The target, a YpoC family protein from Bacillales: MIAVNKQLISQIAVDDWYAKWDKLSSQIHEAHATRNGQAGQFMLEGIAHFIDFLCKASEIERYDAQQSYELLPLNSGERLAFVQGNPAQYASYRQLDELYKETKKRCARLRI

The starting binder, a nanobody numbered sequentially along its chain: QVQLQESGGGSVQAGGSLKLSCAASGRTFSDYIIGWFRQAPGQDREFVATILPSGSTFYADSVKGRFTISRDNAKNTGYLQMNSLKPEDTAVYYCAATTLTWSRGSPPKVYWGQGTQVTVSS

Structure prediction before any mutation:
């Protein structure tokens, strides 16, 4: 299991990270609601931003779907693979949103 | 960093085929998720297909059974084979690449090509 660096998941760091997702998720929700076709491209940005945080906070250069990470919620490898393959699907948006929420909550528990 | 260049677009009659290429330069392609998107005039860019580093492939419902995404990591090139083309497939096709790695000064992000025109006449 790859450990998290607890100094890199401060409330300020996590809140800054999550704020970008709040903005992206609003854009993705609107894209689905209006069927404007933009959901996929915003989802790619959200996925990259999620993996960037994982790599920074775990002090690794590469995400490996077969690797276990202290930072990540249950079954994250399969969940991320689904999202990466189907970025334009509404179900993928919901899954990525759950991964963000669960990871934020997990960071709060790991700080203690 | 990655630079992407699409090629293989052109004009074809309905029922015809085209094969698009997405050539990557800069970094080794094998760790990237490769996607194809398309944008018709006056429309937003829409998802077409993805291929993961594992080789797993995914398609939009509108192209399933007609389009095949593939990759040749040795050539740093992704491909989109488009068969049974319809006038509705007319669009500029964009290659996208998303890295799974973080490098100092080069965080994970999405790279886009410049696009290649596909025109399908009835």

The site is largely helical, running through target L44, A48, D52 and C55, with loops around target R62 and P87. The binder's CDR3 lies along the helix, CDR1 reaches target R62, and CDR2 meets target Q84 to P87. Every structure and binding outcome here is computed, and none is measured at the bench.

Each candidate carries mutations in the binder and is compared with the parent, the best design up to that point.

Take Y32L+T101V. In CDR1, Y32 has no lasting target contact; in CDR3, T101 rests against target R62. Is this candidate affinity-enhancing, affinity-reducing or neutral in the model?

Prediction: Strongly affinity-reducing. No reliable binding pose emerges. Y32 may support the binder's own loops, but the two mutations cannot be separated here.

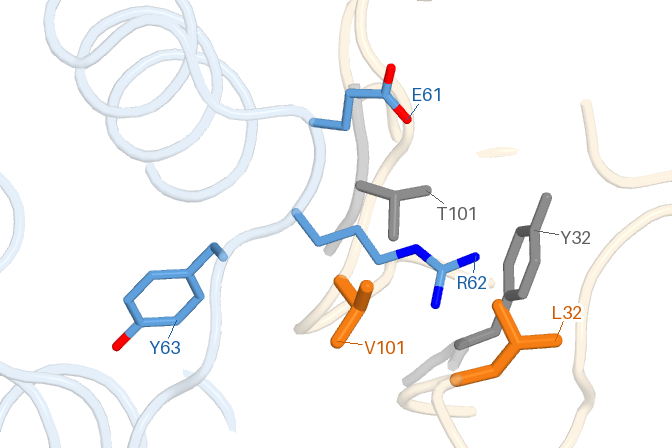
T101V and Y32L near target E61, R62 and Y63, with old side chains gray, new ones orange and target residues blue. In every panel, a dashed line is a polar contact in that particular model; only those that persist from model to model count as bonds in the text.

In F58L+P107L, the CDR2 ring of F58 covers target G85 and N86, while CDR3's P107 grazes target D52. Is predicted binding better, worse or the same?

Prediction: Worse. The candidate cannot be placed with confidence. Leucine lacks a flat face to lay against a glycine, and losing proline may loosen CDR3.

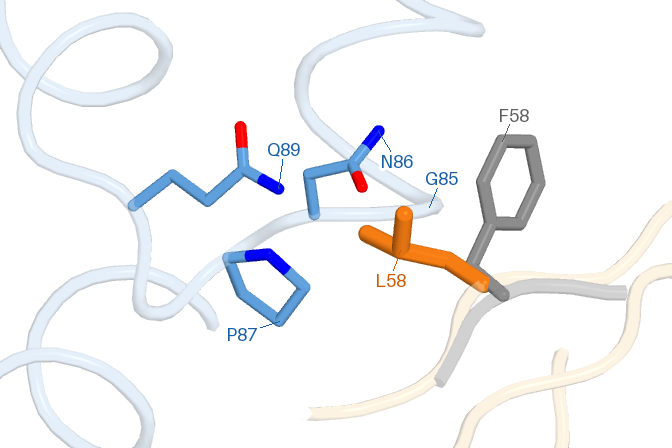
F58L, laid onto the parent's pose, beside target G85, N86 and P87.

Consider L52Q+F58P+P108T. L52 in CDR2 touches target Q84, F58 covers target G85 and N86, and P108 in CDR3 meets target A48 and D52. Does modelled binding weaken or strengthen?

Prediction: It weakens sharply. The pose becomes uncertain. Three contacts change together, and a proline at 58 could also distort its strand.

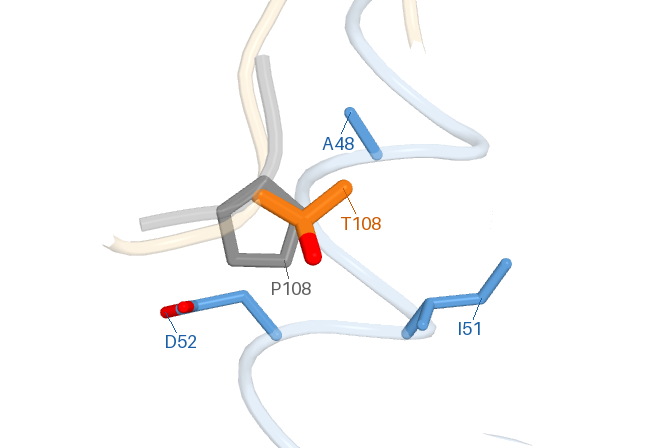
P108T beside target A48, I51 and D52.

T98L+T101V+W102Y lies wholly in CDR3. T98 brushes target L44 and A48, and T101 touches target R62. W102 lies against target C55 and K56, with a hydrogen bond to target D52 and a backbone bond to target E61. Where does the candidate land relative to the parent?

Prediction: Above it, and it becomes the parent. L98 settles against target I47 and A48, plausibly covering a nonpolar patch that threonine hardly reaches. V101 only skims target E61 and R62. Y102 keeps the C55 and K56 contacts and the backbone bond, though no bond to D52 appears. Since valine at 101 is tolerated here, Y32L looks the likelier cause of the first candidate's loss.

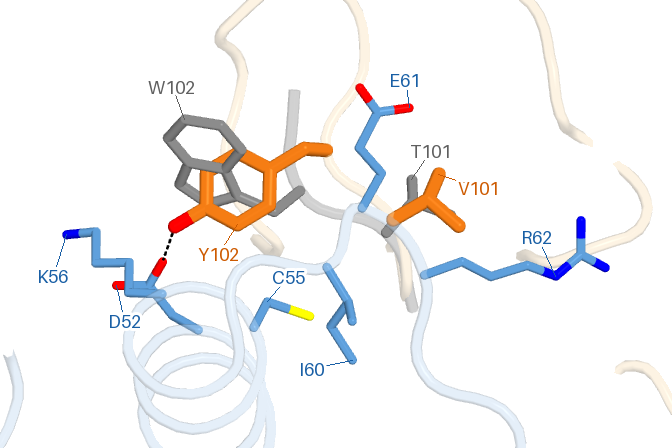
W102Y and T101V among target D52, C55, K56, E61 and R62.

Now T50S+Y102K. T50 in CDR2 hydrogen-bonds to the backbone of target G85, and Y102 contacts target C55, K56 and E61. Would the modelled binder lose its grip?

Prediction: Yes, its grip would loosen greatly. S50 keeps the hydrogen bond, and K102 still holds target E61, but the contacts with target C55 and K56 vanish. Losing the ring probably matters most, and new contacts with target G37 and G85 do not compensate.

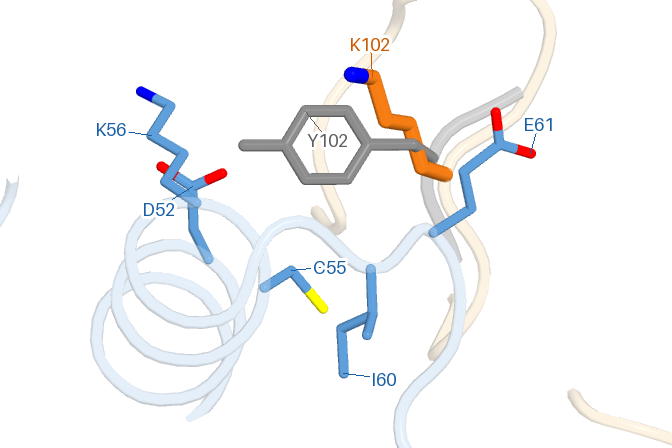
Y102K among target D52, C55, K56 and E61.

With L98E+V110I, L98 starts against target I47 and A48, and CDR3's V110 against target L44 and E45. How would you classify the effect on predicted affinity?

Prediction: Strongly affinity-reducing. The model finds no convincing arrangement. Burying a charge on a nonpolar patch is probably costly, though the larger isoleucine may also crowd the helix.

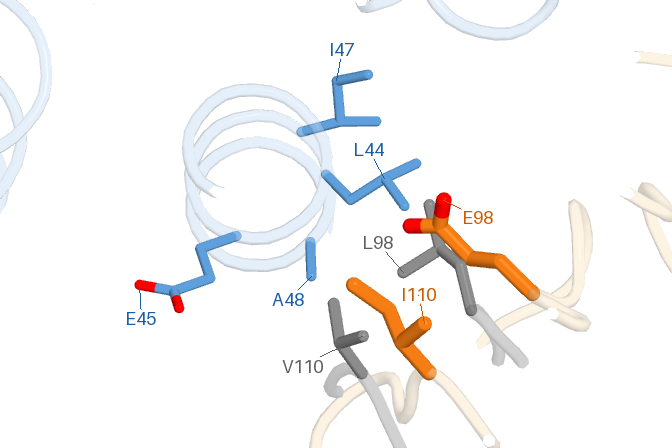
L98E and V110I along target L44, E45, I47 and A48.

D31G+L98F alters CDR1's D31, which forms a salt bridge with target R62, and L98 on target I47 and A48. Does the model rate it better, worse or the same?

Prediction: Far worse, with no dependable pose. Glycine cannot make the salt bridge, and phenylalanine, though nonpolar, may be too bulky for leucine's place. Either could account for the loss.

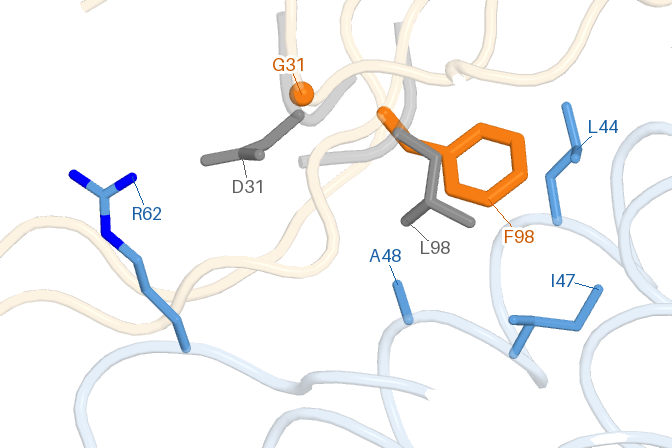
L98F and D31G with target L44, I47, A48 and R62.

In F58V+L98Q, F58 begins on target G85, and L98 on target I47 and A48. Is binding expected to weaken or strengthen?

Prediction: It weakens greatly. The binder's placement is unresolved. Valine offers less surface than the ring, and glutamine brings a polar amide to the nonpolar patch, so both changes may hurt.

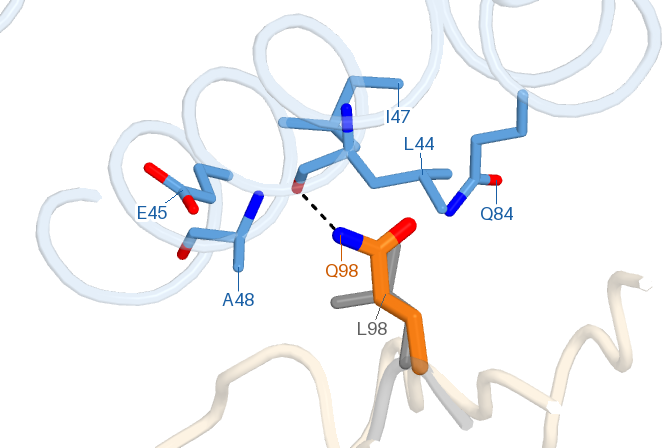
L98Q near target L44, I47 and A48.

S103Y+K109R changes two CDR3 residues. S103 makes no persistent target contact, and K109 just reaches target A48. Does this land above the parent, below it or level?

Prediction: Above it, so both mutations carry forward. Y103 still makes no lasting contact, and R109 touches target A48 just as lightly. The contacts do not explain the gain.

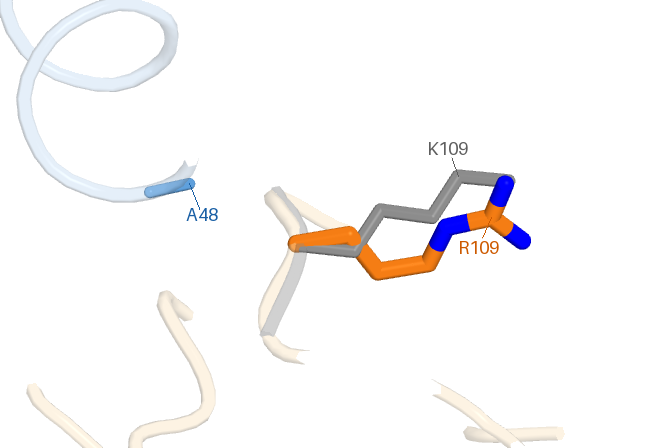
K109R beside target A48.

Turn to T50F+R109L. T50 bonds to the backbone of target G85 and touches target P87, while R109 grazes target A48. Would the predicted grip slip?

Prediction: Yes, severely. No trustworthy pose remains. Phenylalanine cannot supply threonine's hydrogen bond and probably crowds the target loop, although removing the charge at 109 may contribute.

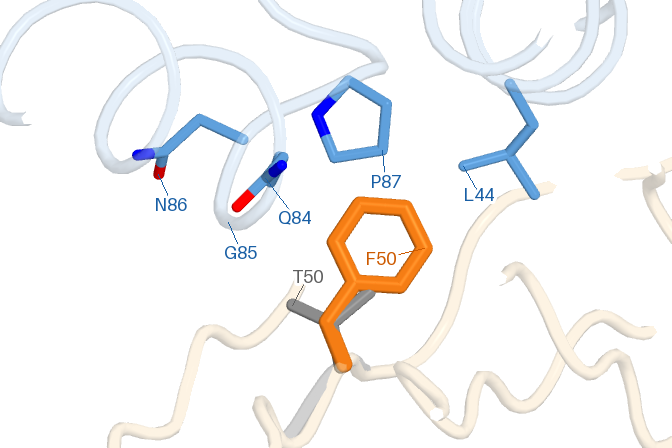
T50F, laid onto the parent's pose, near target Q84, G85 and P87.

For L52W+P108L, the parent has L52 against target A81 and Q84, and P108 against target I51 and D52. Is the pair enhancing, reducing or neutral for computed affinity?

Prediction: Strongly reducing. W52 retains only target Q84, and L108 only target D52. Binder I33 also leaves target Q84, and T50 loses target G85 and P87. The larger side chains seem to push the binder out of its fit.

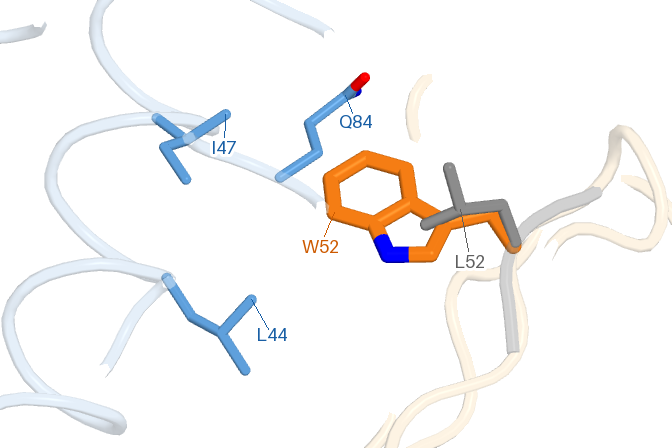
L52W near target L44, I47 and Q84, with the parent laid onto the new pose.

Next is L98N+Y102W. L98 sits on target I47 and A48. In this parent, Y102 hydrogen-bonds to target D52, touches target C55 and pairs with the backbone of target E61. Better, worse or the same for predicted binding?

Prediction: Worse. W102 keeps those interactions and adds target K56, but N98 only skims target L44, I47 and A48. Binder T50 also loses its hydrogen bond and its contact with target P87. The short, polar asparagine is the likelier cause.

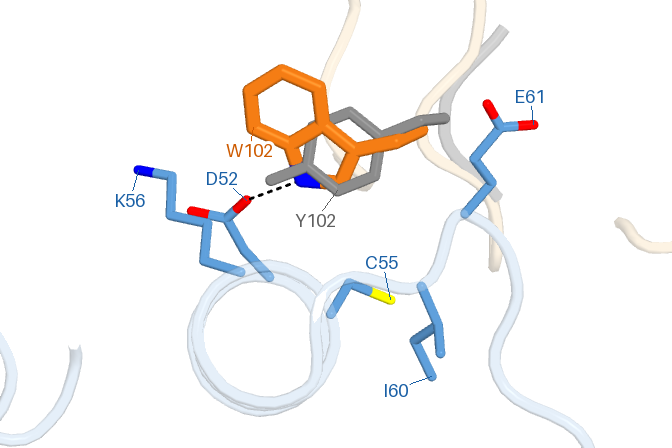
Y102W among target D52, C55, K56 and E61.

Take L100I+R109I. L100 in CDR3 makes a backbone hydrogen bond with target Y63, and R109 brushes target A48. Does this weaken or strengthen the modelled interaction?

Prediction: It weakens it greatly, leaving the pose in doubt. Isoleucine branches next to the backbone and may disturb the pairing with target Y63. This is also another loss with a nonpolar residue at 109, though neither loss isolates that position.

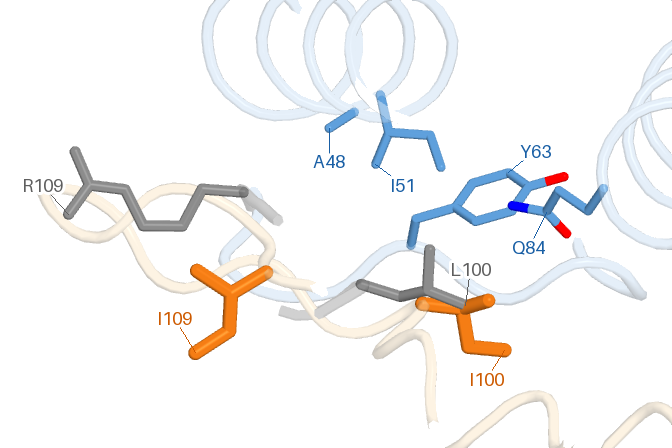
L100I and R109I with target A48, I51, Y63 and Q84.

In I33W+F58L, CDR1's I33 touches target Q84, and F58 covers target G85 and N86. Where does the candidate fall against the parent?

Prediction: Far below it. W33 reaches target L44 and Q84 and bonds to the Q84 backbone, while L58 keeps only target N86. Binder T50 loses target G85 and P87, and Y102 loses its bond to target D52. Tryptophan's new contacts may come at the price of shifting the whole interface.

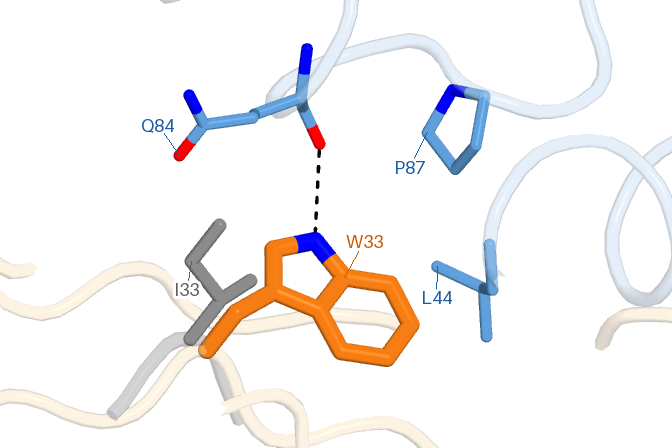
I33W among target L44, Q84 and P87.

Consider T28H+V101H. T28 in CDR1 has no regular target contact, and V101 lies against target R62. Would the binder's modelled hold loosen?

Prediction: No, it would tighten, and this becomes the parent. H101 rests on target R62, H28 grazes it, and binder L100 gains a side-chain contact with target Y63. A histidine ring may suit arginine's flat end, though neither mutation can be credited alone.

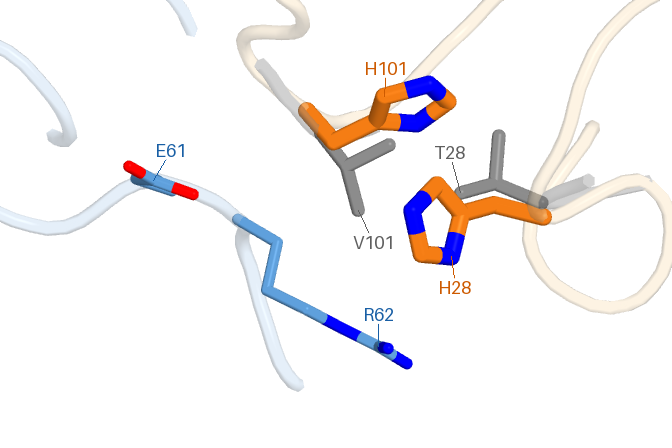
V101H and T28H near target E61 and R62.

With I33V+L52I, both original residues touch target Q84. Would you call the predicted effect affinity-enhancing, affinity-reducing or neutral?

Prediction: Affinity-enhancing, and both mutations are kept. V33 still meets target Q84, while I52 contacts target A81 as well as Q84. Compact, branched side chains may fit here more comfortably, consistent with the losses that accompany tryptophan at either position.

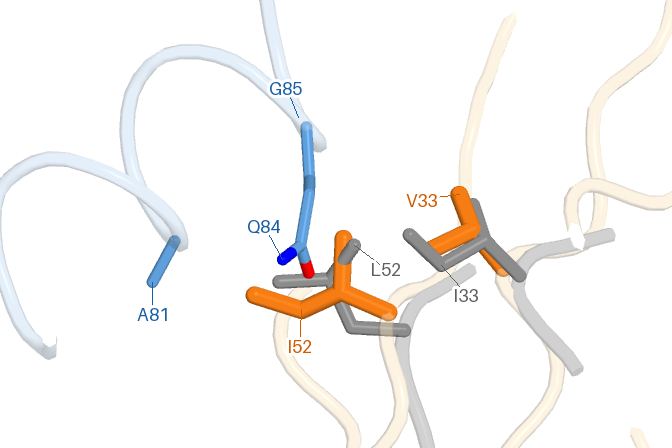
L52I and I33V beside target A81, Q84 and G85.

In H28Y+I52Q, H28 starts in light contact with target R62, and I52 lies against target A81 and Q84. Is computed binding better, worse or the same?

Prediction: Worse. Y28 grazes target R62 much as histidine does. Q52 bonds to the backbone of target A81 and touches target Q84 and G85. That bond may not repay the cost of drawing a polar amide out of water.

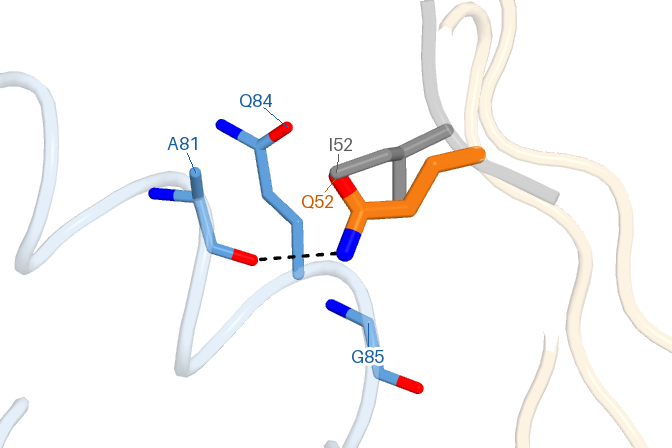
I52Q beside target A81, Q84 and G85.

The best design overall therefore carries T28H+I33V+L52I+T98L+T101H+W102Y+S103Y+K109R. It is predicted to bind far better than the starting nanobody, with a confidently modelled interface.

Its sequence: QVQLQESGGGSVQAGGSLKLSCAASGRHFSDYVIGWFRQAPGQDREFVATIIPSGSTFYADSVKGRFTISRDNAKNTGYLQMNSLKPEDTAVYYCAALTLHYYRGSPPRVYWGQGTQVTVSS

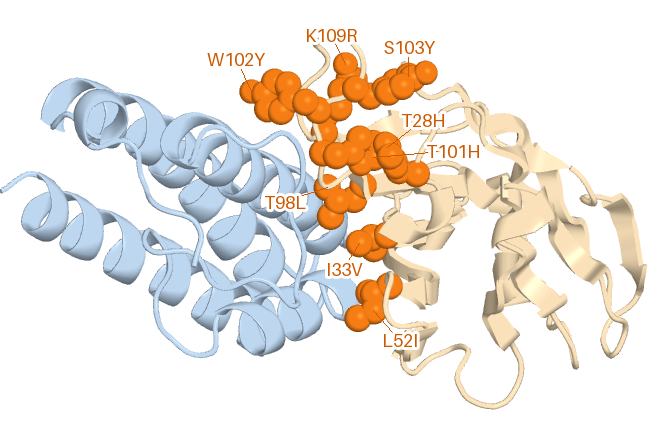
The final complex, with the target pale blue, the binder pale orange and side chains that differ from the start as orange spheres.

So what does this target want? Along the helix, the predictions favor leucine at binder 98 on target I47 and A48, with P108 and V110 retained nearby. Toward the adjoining loop, they favor L100 paired with target Y63, and an aromatic ring at 102 that covers target C55 and can hydrogen-bond to target D52. Target R62 is best met by the D31 salt bridge and histidine at 101.

Around target A81 to P87, the predictions favor compact nonpolar residues at binder 33 and 52, the small hydrogen-bonding T50, and the ring of F58. Framework F37, D44, F47 and W112 also contact the target but are never varied.

The predictions disfavor polar, charged or aromatic replacements at 98, bulky rings at 33, 50 and 52, glutamine at 52, lysine at 102, nonpolar residues at 109, and the loss of F58 or P108. Because every candidate changes several residues, these preferences are inferred from combinations.